Much of this binding site is greasy: a stretch of helices lined with leucine, valine, methionine and aromatic side chains, with polar and charged groups scattered among them. A binder has to cover that surface closely while finding partners for the polar groups it buries. The target was a tellurite resistance TerB family protein from Streptomyces, possibly just one domain of it, and the binder was a helical minibinder of 92 residues. All structures here were modelled, so every effect on binding is a prediction rather than a measurement.

Target sequence: MALWDRFKESAATMQTQLNAKKNDLKSGAFRDASMAMCALVAAADGTVDPTERQRVAQLISTNDVLNNFPAADLQRRFDDALNKLAA

Starting binder: SSEEKKLIKIAMINIVINIIALKFIFEEATSEASLKAAKKQIKEYIKAAKELIEAAEEVGMKPLAKILKKIRKELKKDHKEVEEELEELESS

Predicted structure:
């Protein structure tokens, strides 16, 4: 709880600075790198149960640095990356 | 606890997305102003990553901690490169 609050405060400050330069975040390379790393982190401990998958999908759809991309596209690319790790 | 591990994983995913965004925004930074901004932001993420690494290790999430340690090491290299570029600009 206290740890999450500290990360939220720090992340909000950093995210405000990133949003000011949002035009640089329209790159497909950024989208692809972000979704690949999301999948890698989500699967790092061996399993991604349905609840975790839904929480990550919600994070992806609500994260302001990713909102230049359609949420369905982000979710599809995340799922594809996750499936490749499982193979 | 299982709930604590889930929160740490979500925090790690969020910080990693922001770190990737930072790298894309400042990859081509060449002006003194943009390099100073990059230096400051990189240092803040180095500190945040350290705290999250420690939290992950405390609950036994070693694979996630290892990933973030590697990312933090790359950030330290980026910070030094930005410092060297700023010194070059200030001495010219």
């Amino acid at each position: 709880m206290a740890l999450w609050d500290r990360f939220k405060e720090s992340a909000a400050t950093m995210q405000t600075q990133l949003n000011a330069k949002k035009n640089d975040l329209k790159s497909g390379a950024f989208r692809d790198a972000s979704m690949a790393m999301c999948a890698l982190v989500a699967a790092a401990d061996g399993t991604v149960d349905p609840t975790e998958r839904q929480r990550v999908a919600q994070l992806i759809s609500t994260n302001d640095v990713l909102n230049n991309f359609p949420a369905a596209d982000l979710q599809r690319r995340f799922d594809d990356a996750l499936n490749k790790l499982a193979a | 606890s299982s709930e604590e591990k889930k929160l740490i994983k979500i925090a790690m995913i969020n910080i990693v997305i922001n770190i990737i965004a930072l790298k894309f925004i400042f990859e081509e930074a060449t002006s003194e102003a943009s390099l100073k901004a990059a230096k400051k932001q990189i240092k803040e993420y180095i500190k945040a990553a350290k705290e999250l690494i420690e939290a992950a290790e405390e609950v036994g999430m070693k694979p996630l901690a290892k990933i973030l340690k590697k990312i933090r090491k790359e950030l330290k290299k980026d910070h030094k490169e930005v410092e060297e570029e700023l010194e070059e600009l200030e001495s010219s």

The starting design laid its first helix across the site, with the second and third helices touching the flanks. Each variant was built on the current lead, the best design up to that point, and compared with it.

## A21S, I25M and E51S

The binder's Ala21 sat against target Leu25 and Phe30, its Ile25 against Leu18, Lys21 and Leu25, and its Glu51 grazed Phe7. Changing all three brought a large predicted loss. Met25 kept the same partners, Ser21 touched target Leu18 and Phe30, and Ser51 had no steady contact. A hydroxyl among hydrophobic groups may have been costly, but this variant could not separate the changes.

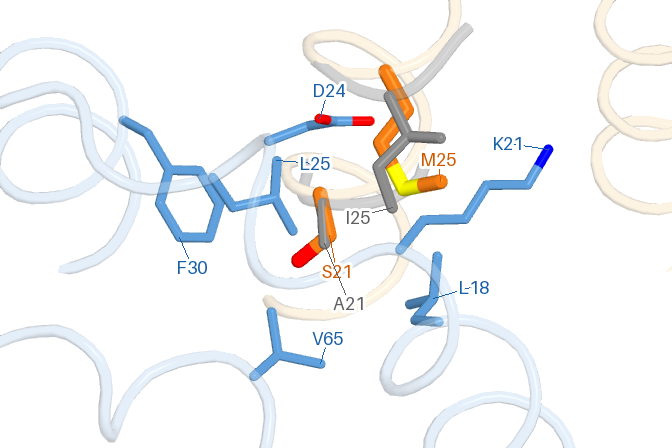
I25M and A21S near target Leu18, Lys21, Leu25 and Phe30, with old side chains in gray, new ones in orange and target residues in blue. The close-ups each come from a single predicted structure, whose polar contacts are dashed; the discussion ignores those that don't recur across predictions.

## A21V, E44D and Y45D

This variant enlarged binder Ala21, beside target Leu25 and Phe30, and put aspartates in place of Glu44 and Tyr45, which both rested on target Met14. Predicted affinity fell sharply. The complex could not be modelled with confidence, so crowding at position 21 and lost cover for Met14 remained only guesses.

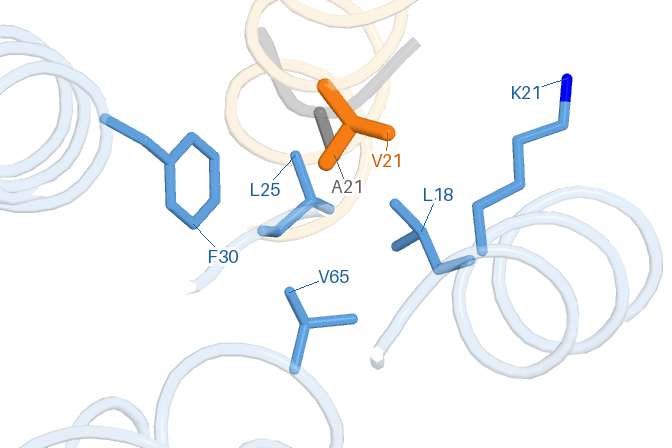
A21V with target Leu18, Leu25, Phe30 and Val65.

## E44Q

Binder Glu44, lying against target Met14, became its uncharged amide counterpart. Predicted affinity stayed about level, and the change was not kept. Gln44 only brushed target Met14 and Gln17, suggesting that neither the charge nor the original contact mattered much.

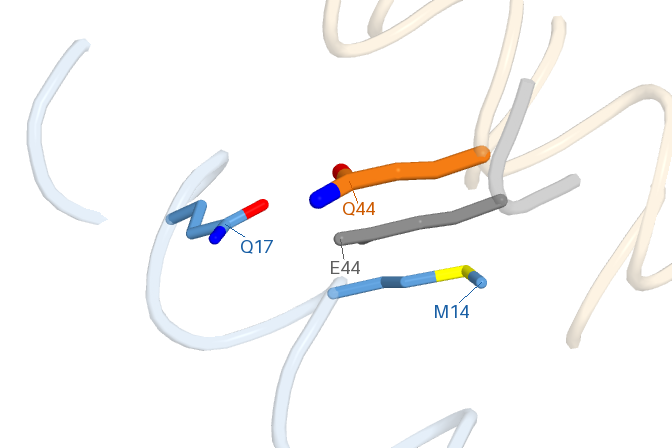
E44Q with target Met14 and Gln17.

## A21S

Here the only change was to binder Ala21, the methyl group facing target Leu25 and Phe30. Serine was expected to hurt. It kept both neighbors and added target Leu18, while binder Ile13 slipped off target Cys38 and Ala42. Burying a hydroxyl without a hydrogen-bond partner probably cost more than the extra contact returned.

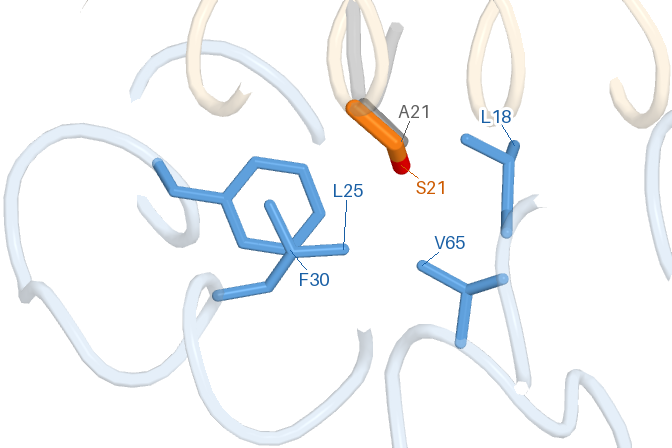
A21S among target Leu18, Leu25, Phe30 and Val65.

## F24L

The ring of binder Phe24 covered target Ala29 and Phe30. Replacing it with leucine produced a steep predicted loss. Leu24 still reached Phe30 but no longer Ala29. Both side chains are hydrophobic, so the difference likely lay in shape, with a broad, flat ring covering this patch better than a short branch.

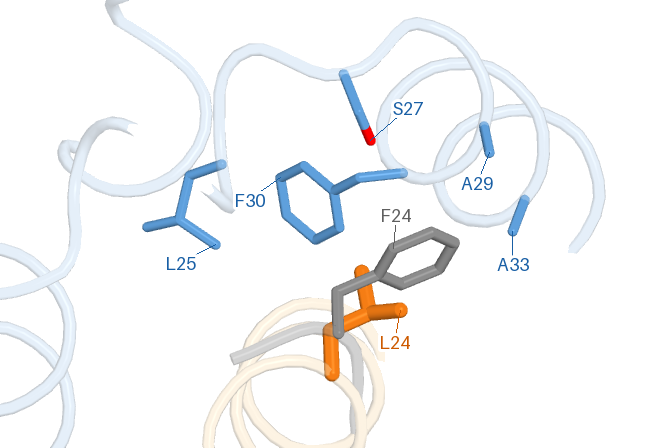
F24L with target Ala29, Phe30 and Ala33.

## V16L, F26E and E51M

In the current lead, binder Val16 touched target Met37, Phe26 had no lasting target contact, and Glu51 just reached target Phe7. With all three replaced, predicted affinity dropped a long way. Leu16 stayed on Met37, Glu26 still had no steady partner, and Met51 lay against target Arg6 and Phe7. Extra bulk at 16 or a disturbed binder fold around 26 might have been responsible, but neither was tested alone.

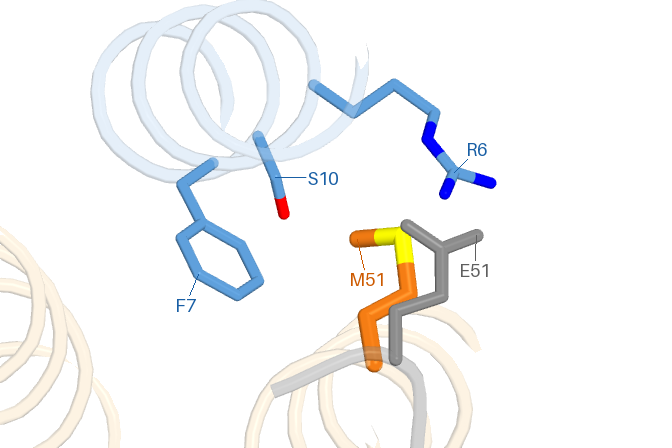
E51M with target Arg6, Phe7 and Ser10.

## I67A

Ile67, on the binder's third helix, made only glancing contact with target Met37, Leu40 and Ala44. Trimming it to alanine lowered predicted affinity. Ala67 retained just a light touch on Leu40, and binder Lys9 and Ile13 lost their packing against target Ala42. The isoleucine may have helped brace the first helix in position.

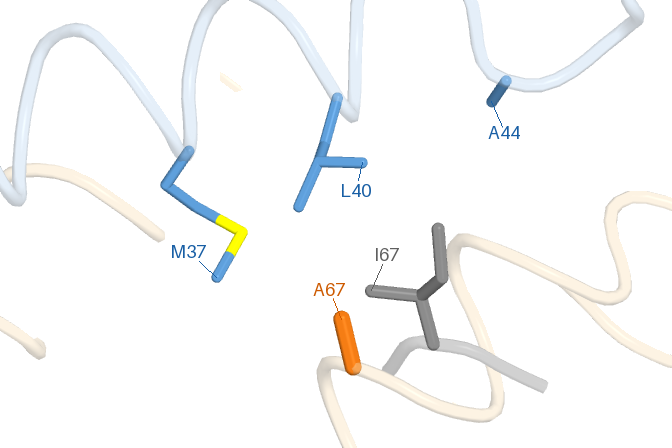
I67A with target Met37, Leu40 and Ala44.

## A55L

Binder Ala55, on the second helix, touched target Leu3. Leucine gave a predicted gain, and this variant became the current lead. Leu55 reached both Leu3 and Trp4 of the target, probably filling hydrophobic space that a methyl group had left open. Farther along the interface, binder Asn18 gained a hydrogen bond to target Asn63.

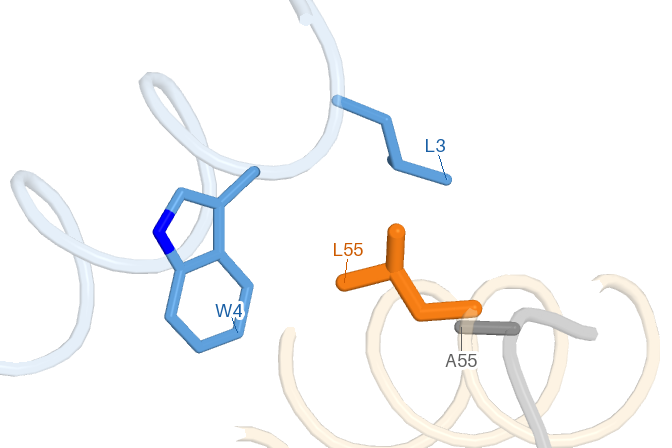
A55L with target Leu3 and Trp4.

## I10L, V16A and I20V

These changes all lay on the first helix, where binder Ile10 met target Arg55 and Val56, Val16 met Met37, and Ile20 met Phe30, Ala33 and Met37. Predicted affinity rose, and all three were carried forward. The new residues kept those partners, and Val20 added target Ser34. Binder Phe24 also reached target Ala33, and binder Asn14 formed a hydrogen bond to target Gln15. Smaller side chains may have let the helix settle closer, though no single change could take the credit.

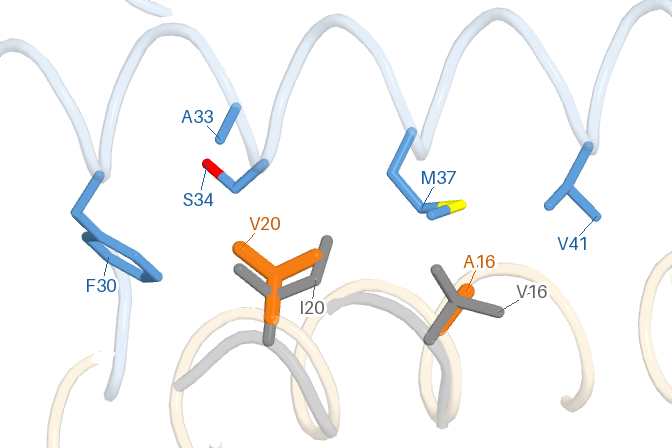
I20V and V16A with target Phe30, Ala33, Ser34, Met37 and Val41.

## L22W

Binder Leu22 rested on target Leu18. Tryptophan in its place was expected to hurt badly. The indole touched target Gln17 as well as Leu18, but the hydrogen bonds from binder Asn14 to target Gln15 and from binder Asn18 to target Asn63 disappeared. The bulky ring probably nudged the helix away from these polar partners.

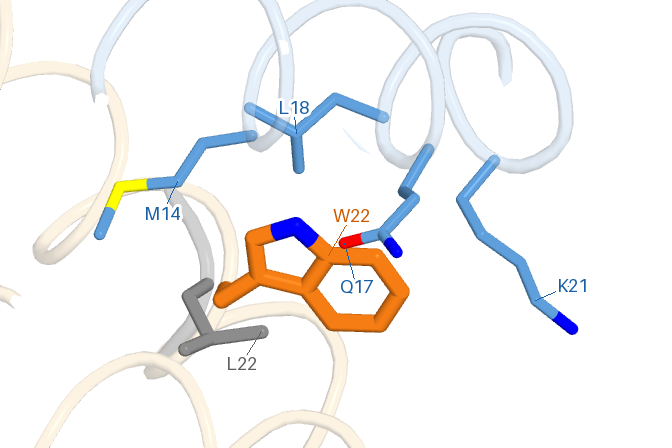
L22W with target Met14, Gln17, Leu18 and Lys21.

## L10A, N18S and V20I

Binder Leu10 lay on target Arg55 and Val56, and Val20 on Phe30, Ala33, Ser34 and Met37. Between them, binder Asn18 touched target Leu18 and hydrogen-bonded to Gln15 and Asn63. Replacing the three led to a predicted loss. Ala10 shifted to target Leu59, Ile20 gave up Ser34, and Ser18 made neither hydrogen bond. Serine was plausibly too short to reach, but any of the changes could have contributed.

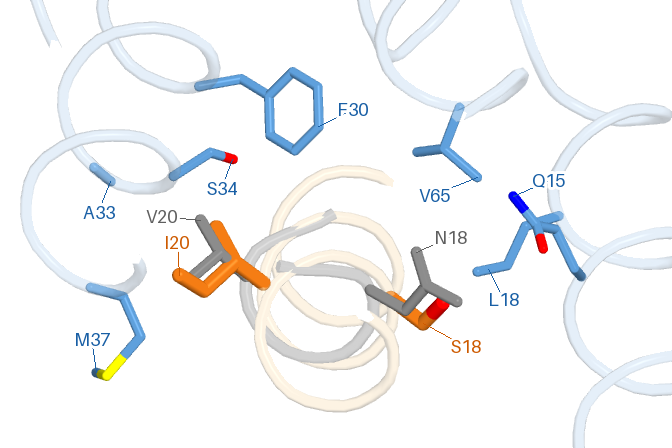
V20I and N18S with target Gln15, Leu18, Phe30, Ala33, Ser34 and Met37.

## E51M

In the current lead, binder Glu51 lay against target Leu3. Methionine alone was expected to help, and it was kept. Met51 contacted both Leu3 and Phe7 of the target, and its flexible, nonpolar chain presumably suited them better than a carboxylate. The same change had been part of a variant with a large predicted loss, which now seemed more likely due to V16L or F26E, although the surrounding design had also changed.

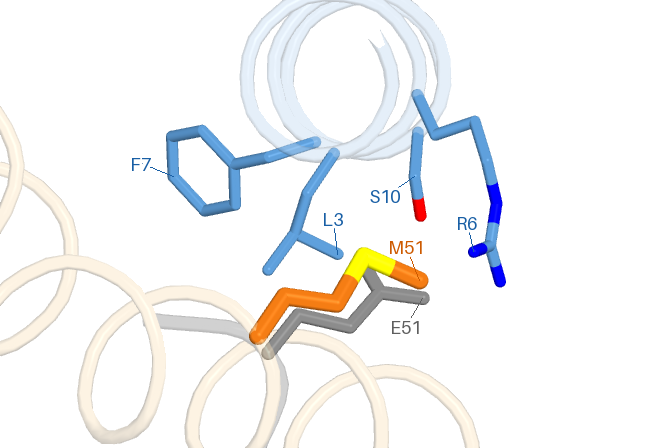
E51M with target Leu3, Arg6, Phe7 and Ser10.

## N18R

Arginine replaced binder Asn18, which hydrogen-bonded to target Gln15 and Asn63 and touched Leu18. The result was a heavy fall in predicted affinity. Arg18 formed a salt bridge with target Asp64 and lay against Gln15, Leu18 and Val65, but both original hydrogen bonds vanished, as did the one from binder Asn14 to Gln15. The new charge pair apparently could not make up for that compact network.

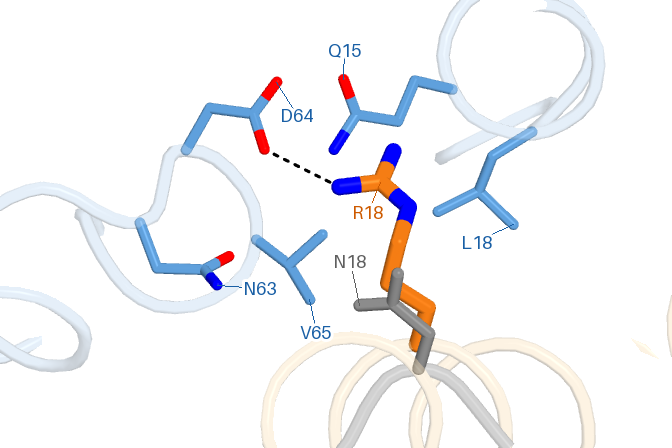
N18R with target Gln15, Leu18, Asn63, Asp64 and Val65.

## P63N

Pro63, near the start of the binder's third helix, sat against target Asp45. Swapping it for asparagine carried a large predicted loss. Asn63 of the binder made hydrogen bonds to the backbone of target Ala44 and, through its own backbone, to Asp45. However, binder Lys9 lost its salt bridge to Asp45. Proline's rigidity may have held this corner in a geometry worth more than the added bonds.

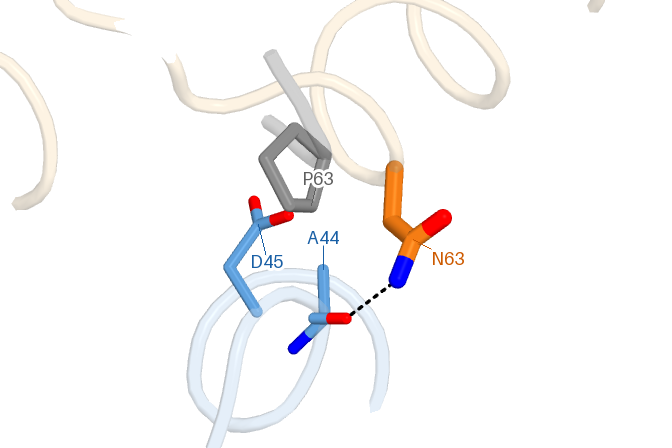
P63N with target Ala44 and Asp45.

## L10N

Binder Leu10, lying on target Arg55 and Val56, became asparagine. Predicted affinity hardly moved, and leucine was retained. Asn10 hydrogen-bonded to Arg55 and touched target Leu59, while binder Glu3 lost its salt bridge to Arg55. At this partly polar spot, the gains and losses seemed to cancel.

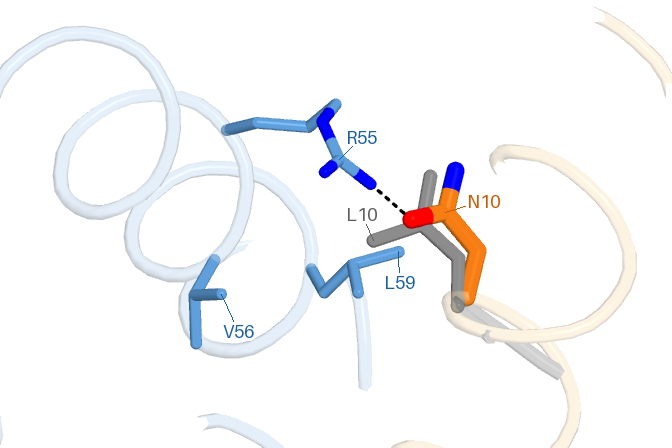
L10N with target Arg55, Val56 and Leu59.

## A48N

Binder Ala48 faced target Phe7 and Met14. Asparagine was expected to make little difference and was not adopted. It kept both contacts, added target Ala11 and hydrogen-bonded to the backbone of Phe7. That bond may have just repaid the cost of taking an amide out of water.

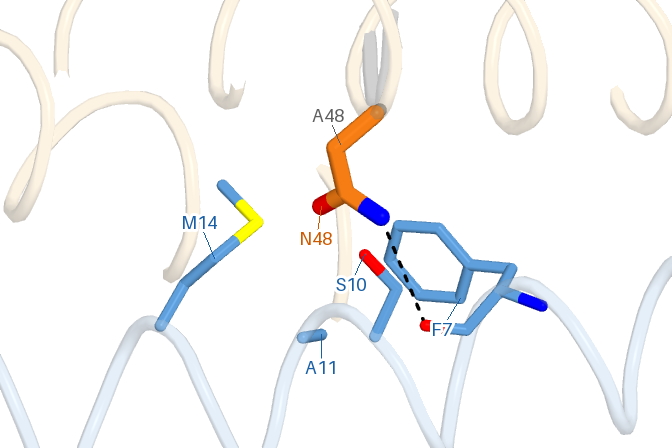
A48N with target Phe7, Ser10, Ala11 and Met14.

## N18I

This variant put a hydrophobic residue of similar size in place of binder Asn18, the partner of target Gln15, Asn63 and Leu18. Predicted affinity fell steeply. Ile18 still touched Leu18, but its side chain could form no hydrogen bonds, and binder Asn14 again lost its bond to target Gln15. Together with the arginine and serine variants, this suggested that the position needed a polar group of just the right reach.

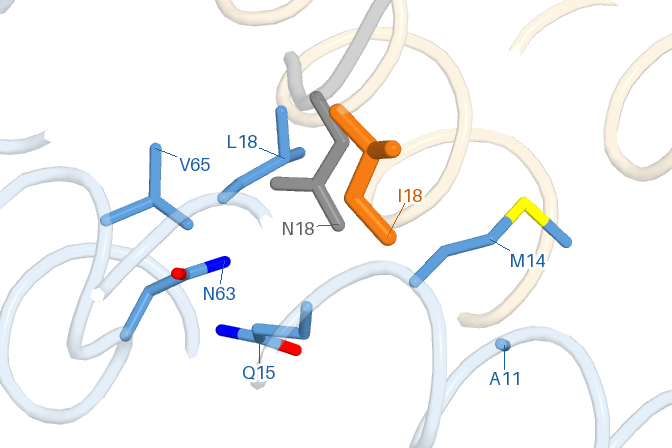
N18I with target Gln15, Leu18, Asn63 and Val65.

## What the target wants

The best design overall carried A55L, I10L, V16A, I20V and E51M. Its predicted affinity was far above that of the start, and its interface was modelled with confidence.

Final binder: SSEEKKLIKLAMINIAINIVALKFIFEEATSEASLKAAKKQIKEYIKAAKMLIELAEEVGMKPLAKILKKIRKELKKDHKEVEEELEELESS

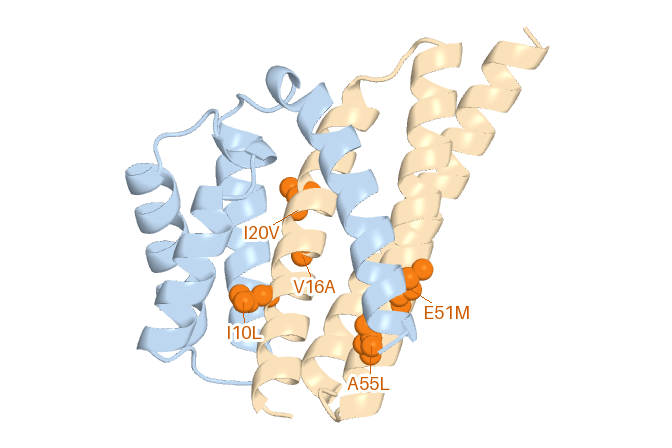
The whole final complex, with the target in pale blue, the binder in pale orange and side chains that differ from the start as orange spheres.

The predictions favor a closely fitted, mostly hydrophobic first helix. Binder Ile13 and Ile17 covered target Cys38 and its neighbors, though neither was varied. The aromatic ring at 24 was preferred to leucine over target Ala29 and Phe30, and alanine at 21 to serine. Small residues at 16 and 20 did well against target Met37, with the caveat that they arrived together with Leu10.

The polar groups have specific places. The models favor asparagine at binder position 18, working alongside Asn14 to hydrogen-bond with target Gln15 and Asn63. Binder Lys9, also never varied, paired with target Asp45 and Glu52.

On the flanks, the predictions favor larger nonpolar side chains at binder positions 51 and 55, covering target Leu3, Trp4 and Phe7, along with proline at 63 and isoleucine at 67. Positions 10, 44 and 48 each tolerated an amide. The things to avoid are an unpaired hydroxyl at 21, a bulky ring at 22, and any new contact that comes at the expense of the asparagine network or the salt bridge to target Asp45.